Substitutions in a minibinder against a Methanoplanus pathogenicity locus protein

The target was the pathogenicity locus protein from Methanoplanus sp. FWC-SCC4.

Target sequence: MELTDIPGVGRTIAADLREAGYSSVSDLKGEVPEDIFFKINYLHRGNVHRSFLYVLRSAVYYADNIESRCLDPELLQWWKWMDG

Starting binder sequence: SLARQIGFAADLLGSIEGELERQPEVPPRHREVVRRNREKLERIADSGEVSLEDLKEARDALKAVEDAIAALPKAYAVAREVARDLEAEVRRLQ

A model of the two together, with the target as the first chain:
């Protein structure tokens, strides 16, 4: 599956993920969203909007659960993954 | 870079566009406004170098979708924050 198959992951976010070494949906499975965010934020010298972390949380949820029939469509909405 | 920031804003609108598609009570014109402005942001981001005029257009594109996305208040709040960041860049370059 392509990264852009993930809801909320468009061309720009997919390019950031590929730069960090994540080329497919399966590469996100089992990952820690915060670790991915810190890596991408380091690559961009701290200039990554925090909502990217929210997208990463929903993207990892998608990758972990897409093969099961238990995907909650509300959890594909990245704004459900905000800190507060 | 400004191009990457504008591209990220386009990705946000793409996710909002998908959610509005799933809400049958939302008038089709709202989804069209979001789609049109997402495509505009993508063209600006793809151009390579972002002029002051391009940046103003990107800021305006985000403001143009405010009514269409008000039904998604958390996504709306983030989009407004991104638009405010672009406005600050416009002022810096003027």
């Amino acid at each position: 599956m392509e990264l852009t198959d993930i809801p909320g992951v468009g061309r720009t976010i997919a390019a950031d993920l590929r730069e960090a070494g994540y080329s497919s949906v399966s590469d996100l499975k089992g990952e820690v969203p915060e670790d991915i965010f810190f890596k991408i934020n380091y690559l961009h010298r701290g200039n990554v909007h925090r909502s990217f972390l929210y997208v990463l949380r929903s993207a990892v949820y998608y990758a972990d659960n897409i093969e099961s029939r238990c995907l909650d469509p509300e959890l594909l909405q990245w704004w459900k993954w905000m800190d507060g | 870079s400004l191009a990457r920031q504008i591209g990220f804003a386009a990705d946000l609108l793409g996710s909002i566009e998908g959610e509005l598609e799933r809400q049958p009570e939302v008038p089709p014109r709202h989804r069209e406004v979001v789609r049109r402005n997402r495509e505009k942001l993508e063209r600006i981001a793809d151009s390579g170098e972002v002029s002051l005029e391009d940046l103003k257009e990107a800021r305006d594109a985000l403001k143009a979708v405010e009514d269409a996305i008000a039904a998604l208040p958390k996504a709306y709040a983030v989009a407004r924050e991104v638009a405010r960041d672009l406005e600050a860049e416009v002022r810096r370059l003027q």

All structures and binding effects described here were predicted by a model, and none was measured in an experiment.

Step 1 changed binder Asp11 to Thr and Ser15 to Tyr in helix 1, and Val78 to His in helix 4. The variant scored far below the starting design, which remained the baseline. Asp11 had hydrogen-bonded to the backbone of target Arg11, Thr12 and Ile13, while Ser15 and Val78 both met target Trp78. The new complex could not be modelled reliably, so the fate of these contacts was unclear.

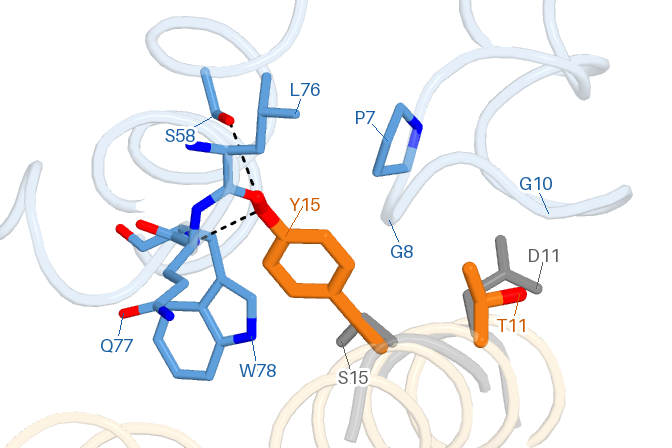
Asp11 to Thr and Ser15 to Tyr, with old side chains in gray, new ones in orange and target residues, including Gly10, Gln77 and Trp78, in blue. The close-ups each come from a single predicted structure, whose polar contacts are dashed; the text counts only contacts that most of the models share.

Step 2 combined Phe8 to His and Asp11 to Asn in helix 1 with Asp46 to Glu in helix 2, and was predicted to impair binding severely. Phe8 had nestled among target Ile13, His49, Ser51 and Phe52, and Asp46 had formed a salt bridge with target Arg11. No dependable pose emerged, though a polar histidine may suit that partly hydrophobic patch poorly.

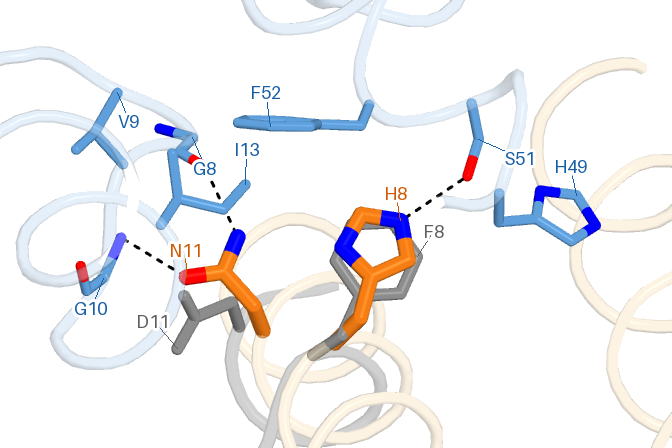
Asp11 to Asn and Phe8 to His, with target Gly10, Ile13, His49 and Phe52.

Step 3, Leu12 to Met in helix 1, scored about level with the baseline and was not kept. Methionine preserved leucine's contact with target Trp78 and also reached target Val55, suggesting that either hydrophobic side chain served here.

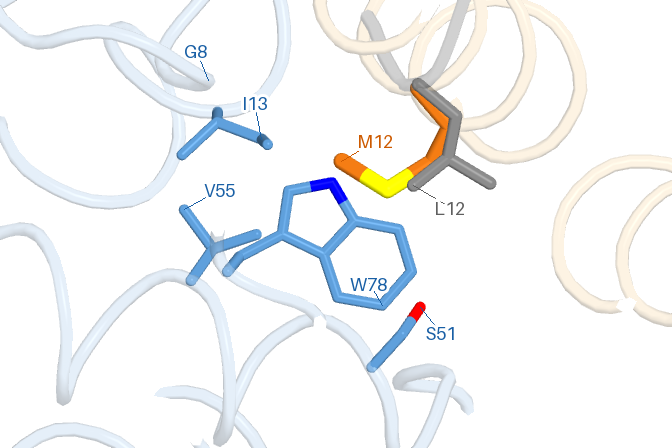
Leu12 to Met, with target Val55 and Trp78.

In step 4, Glu19 to Gly in helix 1 was predicted to improve binding, and the variant became the baseline. Glutamate had hydrogen-bonded to target Gln77 and rested against Trp79, whereas glycine only grazed them. Binder Arg22 gained a contact with target Pro73, so removing the side chain may have let this end of the helix settle more favorably.

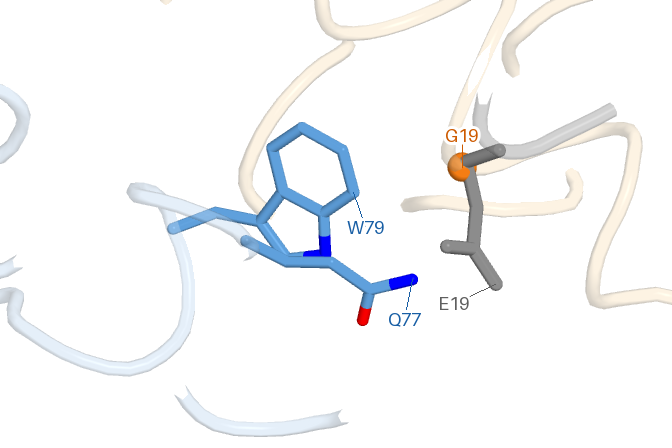
Glu19 to Gly, with target Gln77 and Trp79.

Step 5 changed Glu81 to Asn in helix 4 and scored far below the baseline. Glutamate had hydrogen-bonded to target His49, but the shorter, neutral asparagine found no lasting partner, and binder Arg22 left target Pro73. Reach, charge or both probably mattered.

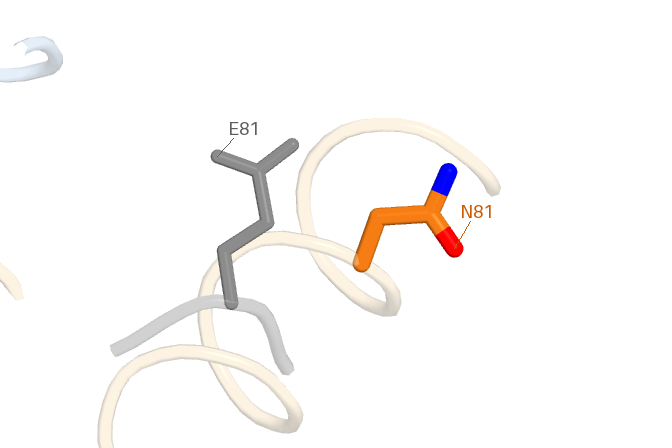
Glu81 to Asn, with the old binder laid onto the new pose and no target residue near enough to draw.

Step 6, Gln23 to Thr in the loop after helix 1, was predicted to impair binding greatly. Glutamine had made no persistent contact, and threonine only brushed target Gln77. Binder Leu12 gained target Ser51, but binder Leu72, Lys74 and Ala75 lost target Trp79, Met82 and Trp78, respectively, which suggested an indirect effect on how helix 4 sat.

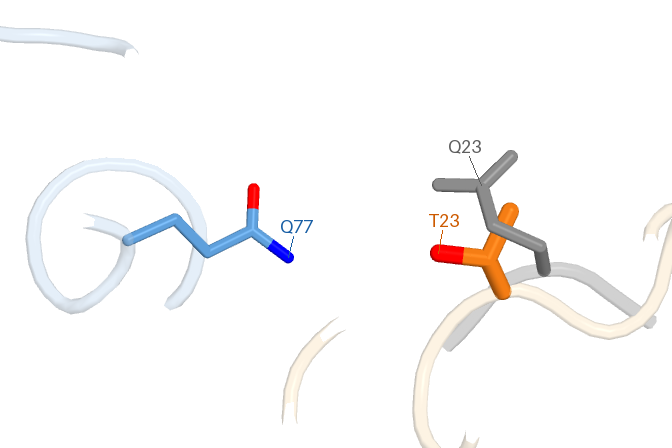
Gln23 to Thr, with target Gln77.

Step 7 brought together Arg22 to Ala in helix 1 and Asp67 to Ser and Ala68 to Glu in helix 3. It scored far below the baseline. Ala22 gave up arginine's contact with target Pro73 and its salt bridge to target Glu74, although binder Val78 gained target Met82. Neither helix 3 position engaged the target before or after, making the arginine a plausible but unproven cause.

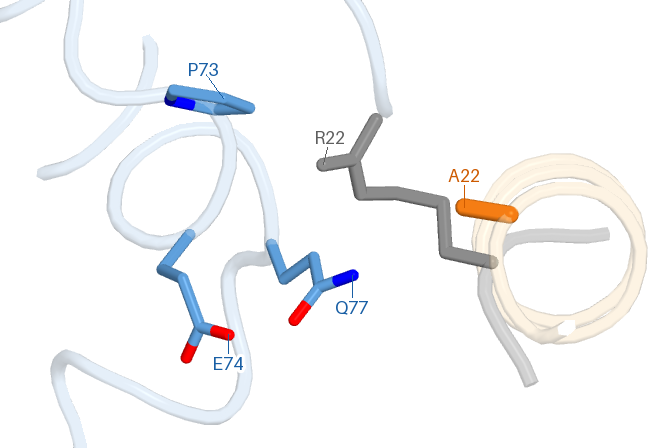
Arg22 to Ala, with target Pro73, Glu74 and Gln77.

In step 8, Phe8 to Gln, Asp11 to Leu and, in helix 4, Val82 to Asn were together predicted to impair binding sharply. The binder could not be placed with confidence. A leucine side chain cannot replace aspartate's hydrogen bonds, and both the aromatic Phe8 and Val82, which had lain against target His49, became polar.

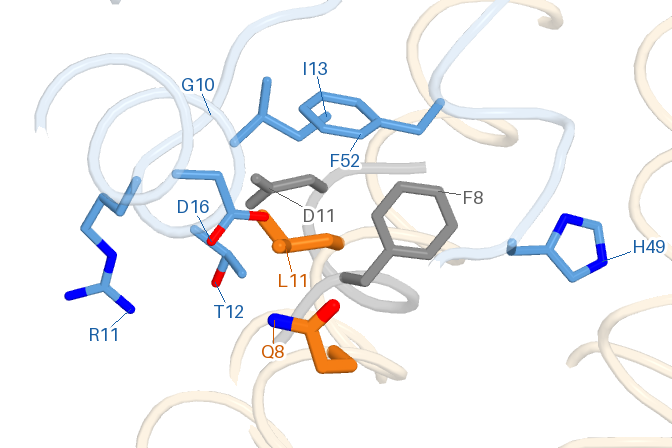
Asp11 to Leu and Phe8 to Gln, with the variant laid onto the earlier pose beside target Thr12, Ile13 and Phe52.

Step 9 made Asp11 to Asn, Gly19 to Ser and, in helix 4, Lys74 to Tyr, scoring far below the baseline. Asn11 bonded to the backbone of target Gly8 and Gly10 instead of Arg11 through Ile13. The latter residues begin a helix, where exposed backbone amides generally favor a negative charge. Ser19 touched target Trp79, but Tyr74 lost target Met82, and binder Arg22, Leu72 and Ala75 also shed contacts.

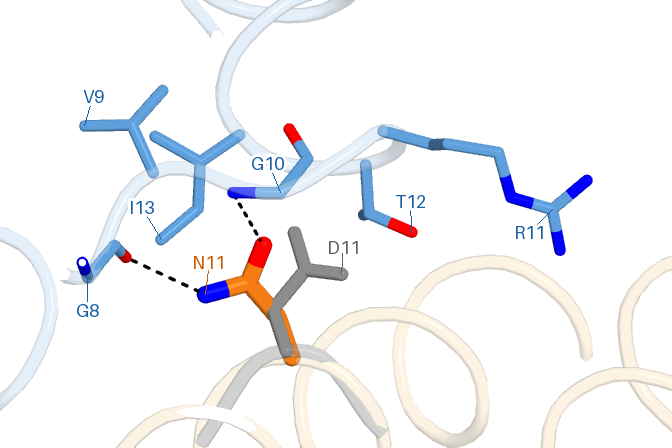
Asp11 to Asn, with target Gly8 through Ile13.

For step 10, Ser15 to Gln, Asp46 to Ile and Val78 to Asn, the prediction was strongly impaired binding. Gln15 added hydrogen bonds to the backbone of target Pro7, Leu76 and Trp78. However, target Arg11, though touched by Ile46, lost its salt bridges to binder Asp46 and Glu42, and Asn78 lost valine's contact with target Trp78. Such losses apparently outweighed the new bonds.

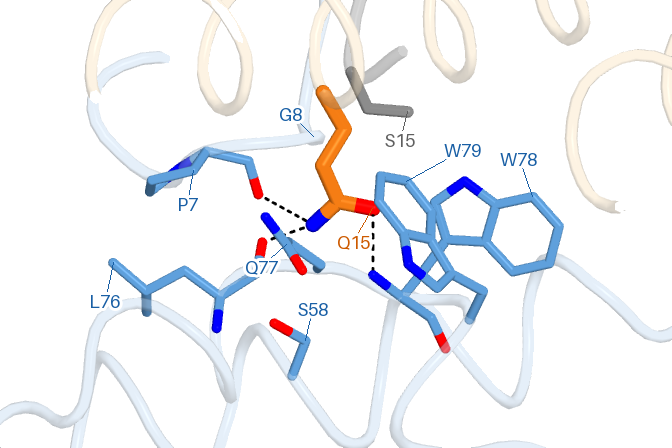
Ser15 to Gln, with target Pro7, Gly8, Leu76, Gln77 and Trp78.

Step 11 changed Arg4 to Tyr and Phe8 to Pro in helix 1, and Ala75 to Asn in helix 4. It scored far below the baseline and gave no trustworthy pose. Arg4 had paired with target Asp16, and the small Ala75 had fitted against target Trp78 and Trp79. Lost charge, crowding and a proline-distorted helix were all possible causes.

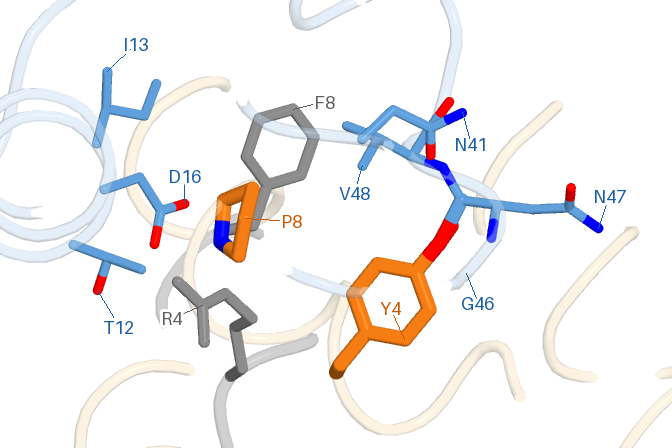
Arg4 to Tyr and Phe8 to Pro, with target Ile13, Asp16 and Asn47.

Step 12, comprising Arg4 to Lys, Phe8 to Asp and Val82 to His, was predicted to impair binding severely. The pose was again uncertain. Lysine kept the positive charge, but an aspartate would probably be costly to bury where Phe8 had met target Ile13 and Phe52.

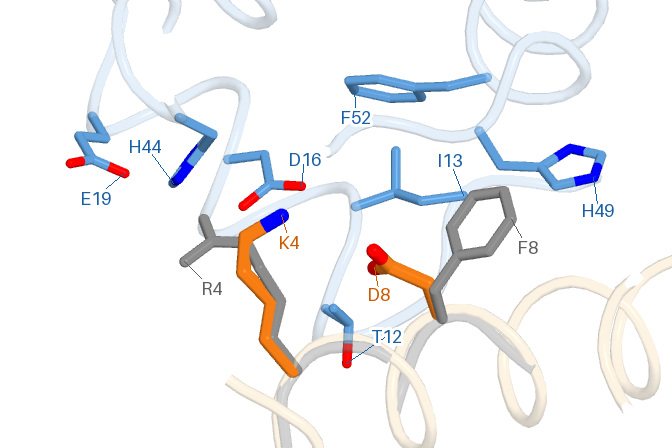
Phe8 to Asp and Arg4 to Lys, with the variant laid onto the earlier pose beside target Ile13, Asp16 and Phe52.

Step 13 changed Asn37 to His in helix 2, Arg59 to Tyr in helix 3 and Val82 to Ile in helix 4. The variant scored far above the baseline and replaced it. Positions 37 and 59 had no stable target contact in either form, and the larger Ile82 still lay against target His49. Binder Ile16 gained target Trp78, Val78 gained target Met82, and Asp11 shifted a backbone bond from target Arg11 to Gly10. Binder Phe8 lost target His49, and Ser15 lost its bond to target Trp78. Better hydrophobic packing may have helped, but no single substitution could be credited.

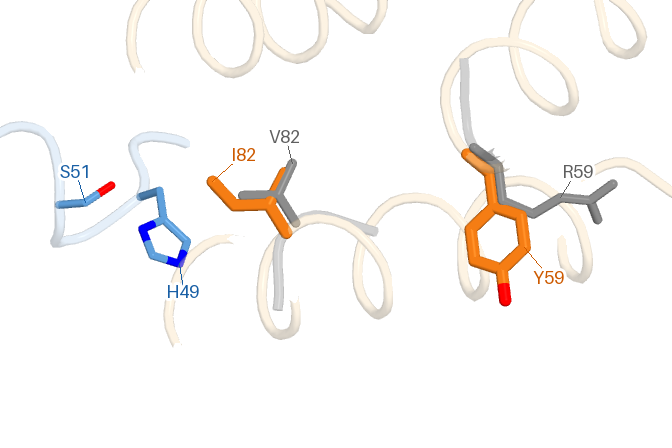
Val82 to Ile and Arg59 to Tyr, with target His49 and Ser51.

In step 14, Phe8 to Gln, Ser15 to Met and Gly19 to Met, all in helix 1, were predicted to impair binding greatly. Gln8 hydrogen-bonded to target Asp16, abandoning target Ile13, Ser51 and Phe52. Both methionines made fuller contact around target Gln77 and Trp79, so touching more of that surface was evidently not enough.

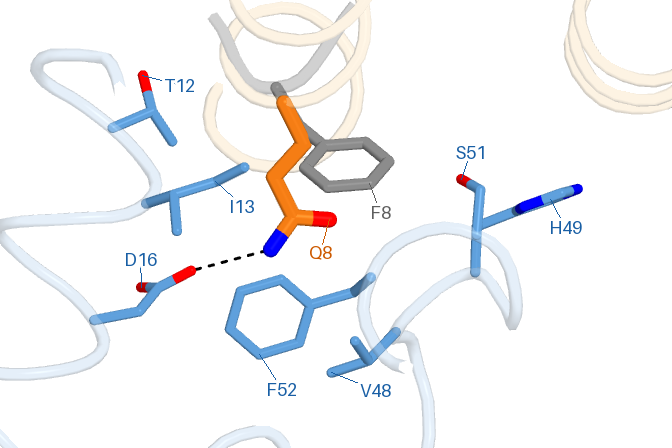
Phe8 to Gln, with target Ile13, Asp16, Ser51 and Phe52.

Step 15, Arg4 to Glu, scored below the baseline. Arginine's salt bridge to target Asp16 and its bond to the backbone of target Asn47 disappeared, leaving two negative charges close together. That exchange probably cost more than was recovered by Glu4 bonding to target His44 and by restored contacts at binder Phe8 and Ser15.

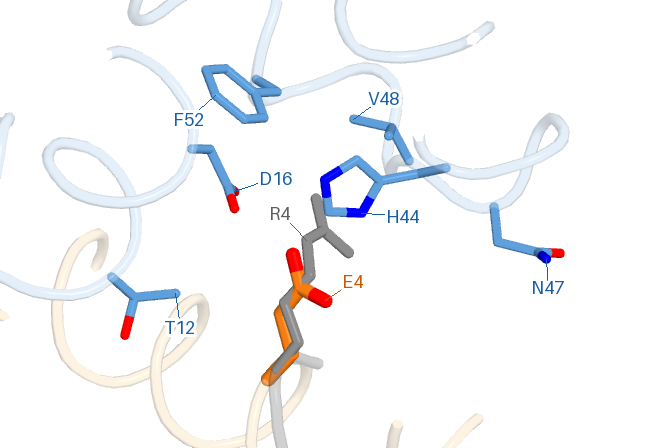
Arg4 to Glu, with target Asp16, His44 and Asn47.

Step 16 combined Phe8 to Gly, Leu12 to Gln and Arg22 to His, and was predicted to impair binding. Glycine largely vacated the phenylalanine's site, and His22 lost target Pro73 and Glu74. Gln12 hydrogen-bonded to target Ser51 and contacted target Val55 and Trp78, which may have softened the loss.

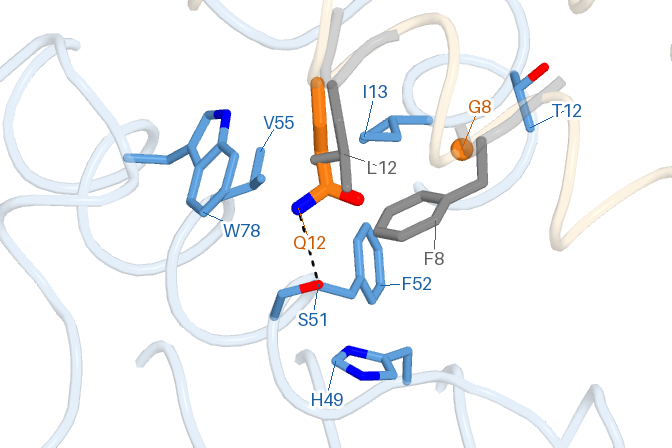
Leu12 to Gln and Phe8 to Gly, with target Ile13, Ser51, Phe52, Val55 and Trp78.

Step 17 made Asp11 to Glu, Gly19 to Arg and Lys74 to Pro, and scored far below the baseline. Glu11 kept the bonds to the target backbone, and Pro74 touched target Trp79 and Met82. Arg19 bonded to target Gln77 but sat near the like-charged target Lys80. Binder Gly7, Ile16 and Arg22 lost interactions with target Thr12, Trp78 and Glu74, respectively, perhaps because the longer side chains displaced helix 1.

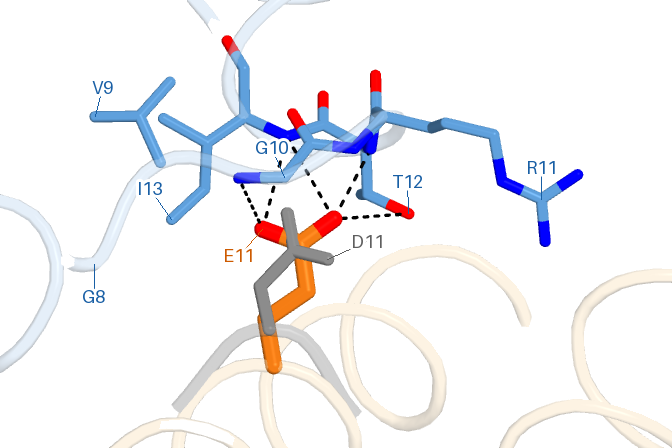
Asp11 to Glu, with target Gly10 through Ile13.

The best design came from step 13 and carried Glu19 to Gly, Asn37 to His, Arg59 to Tyr and Val82 to Ile. It scored far above the start, with a confidently modelled interface.

Final binder sequence: SLARQIGFAADLLGSIEGGLERQPEVPPRHREVVRRHREKLERIADSGEVSLEDLKEAYDALKAVEDAIAALPKAYAVAREIARDLEAEVRRLQ

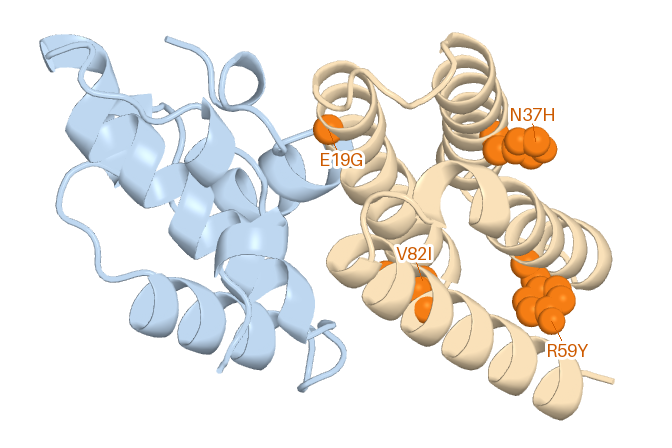
The whole final complex, with the target in pale blue, the binder in pale orange and side chains that differ from the start as orange spheres.

The predictions favored a binder whose helix 1 offered an aromatic Phe8 to target Ile13 and Phe52, and a short, acidic Asp11 to the target backbone from Gly10 to Ile13. Every variant replacing either scored lower, though neither was changed alone. They also favored complementary charges: binder Arg4 at target Asp16, Arg22 at target Glu74, and Glu42 and Asp46 at target Arg11.

Nonpolar side chains at binder positions 12, 16, 72, 75 and 78 covered target Trp78, Trp79 and Met82, while binder Glu81 and Ile82 met target His49. Glycine did best at binder position 19. The predictions argued against an acid at binder position 4, asparagine at 81, threonine at 23, and giving up established packing or salt bridges for extra hydrogen bonds.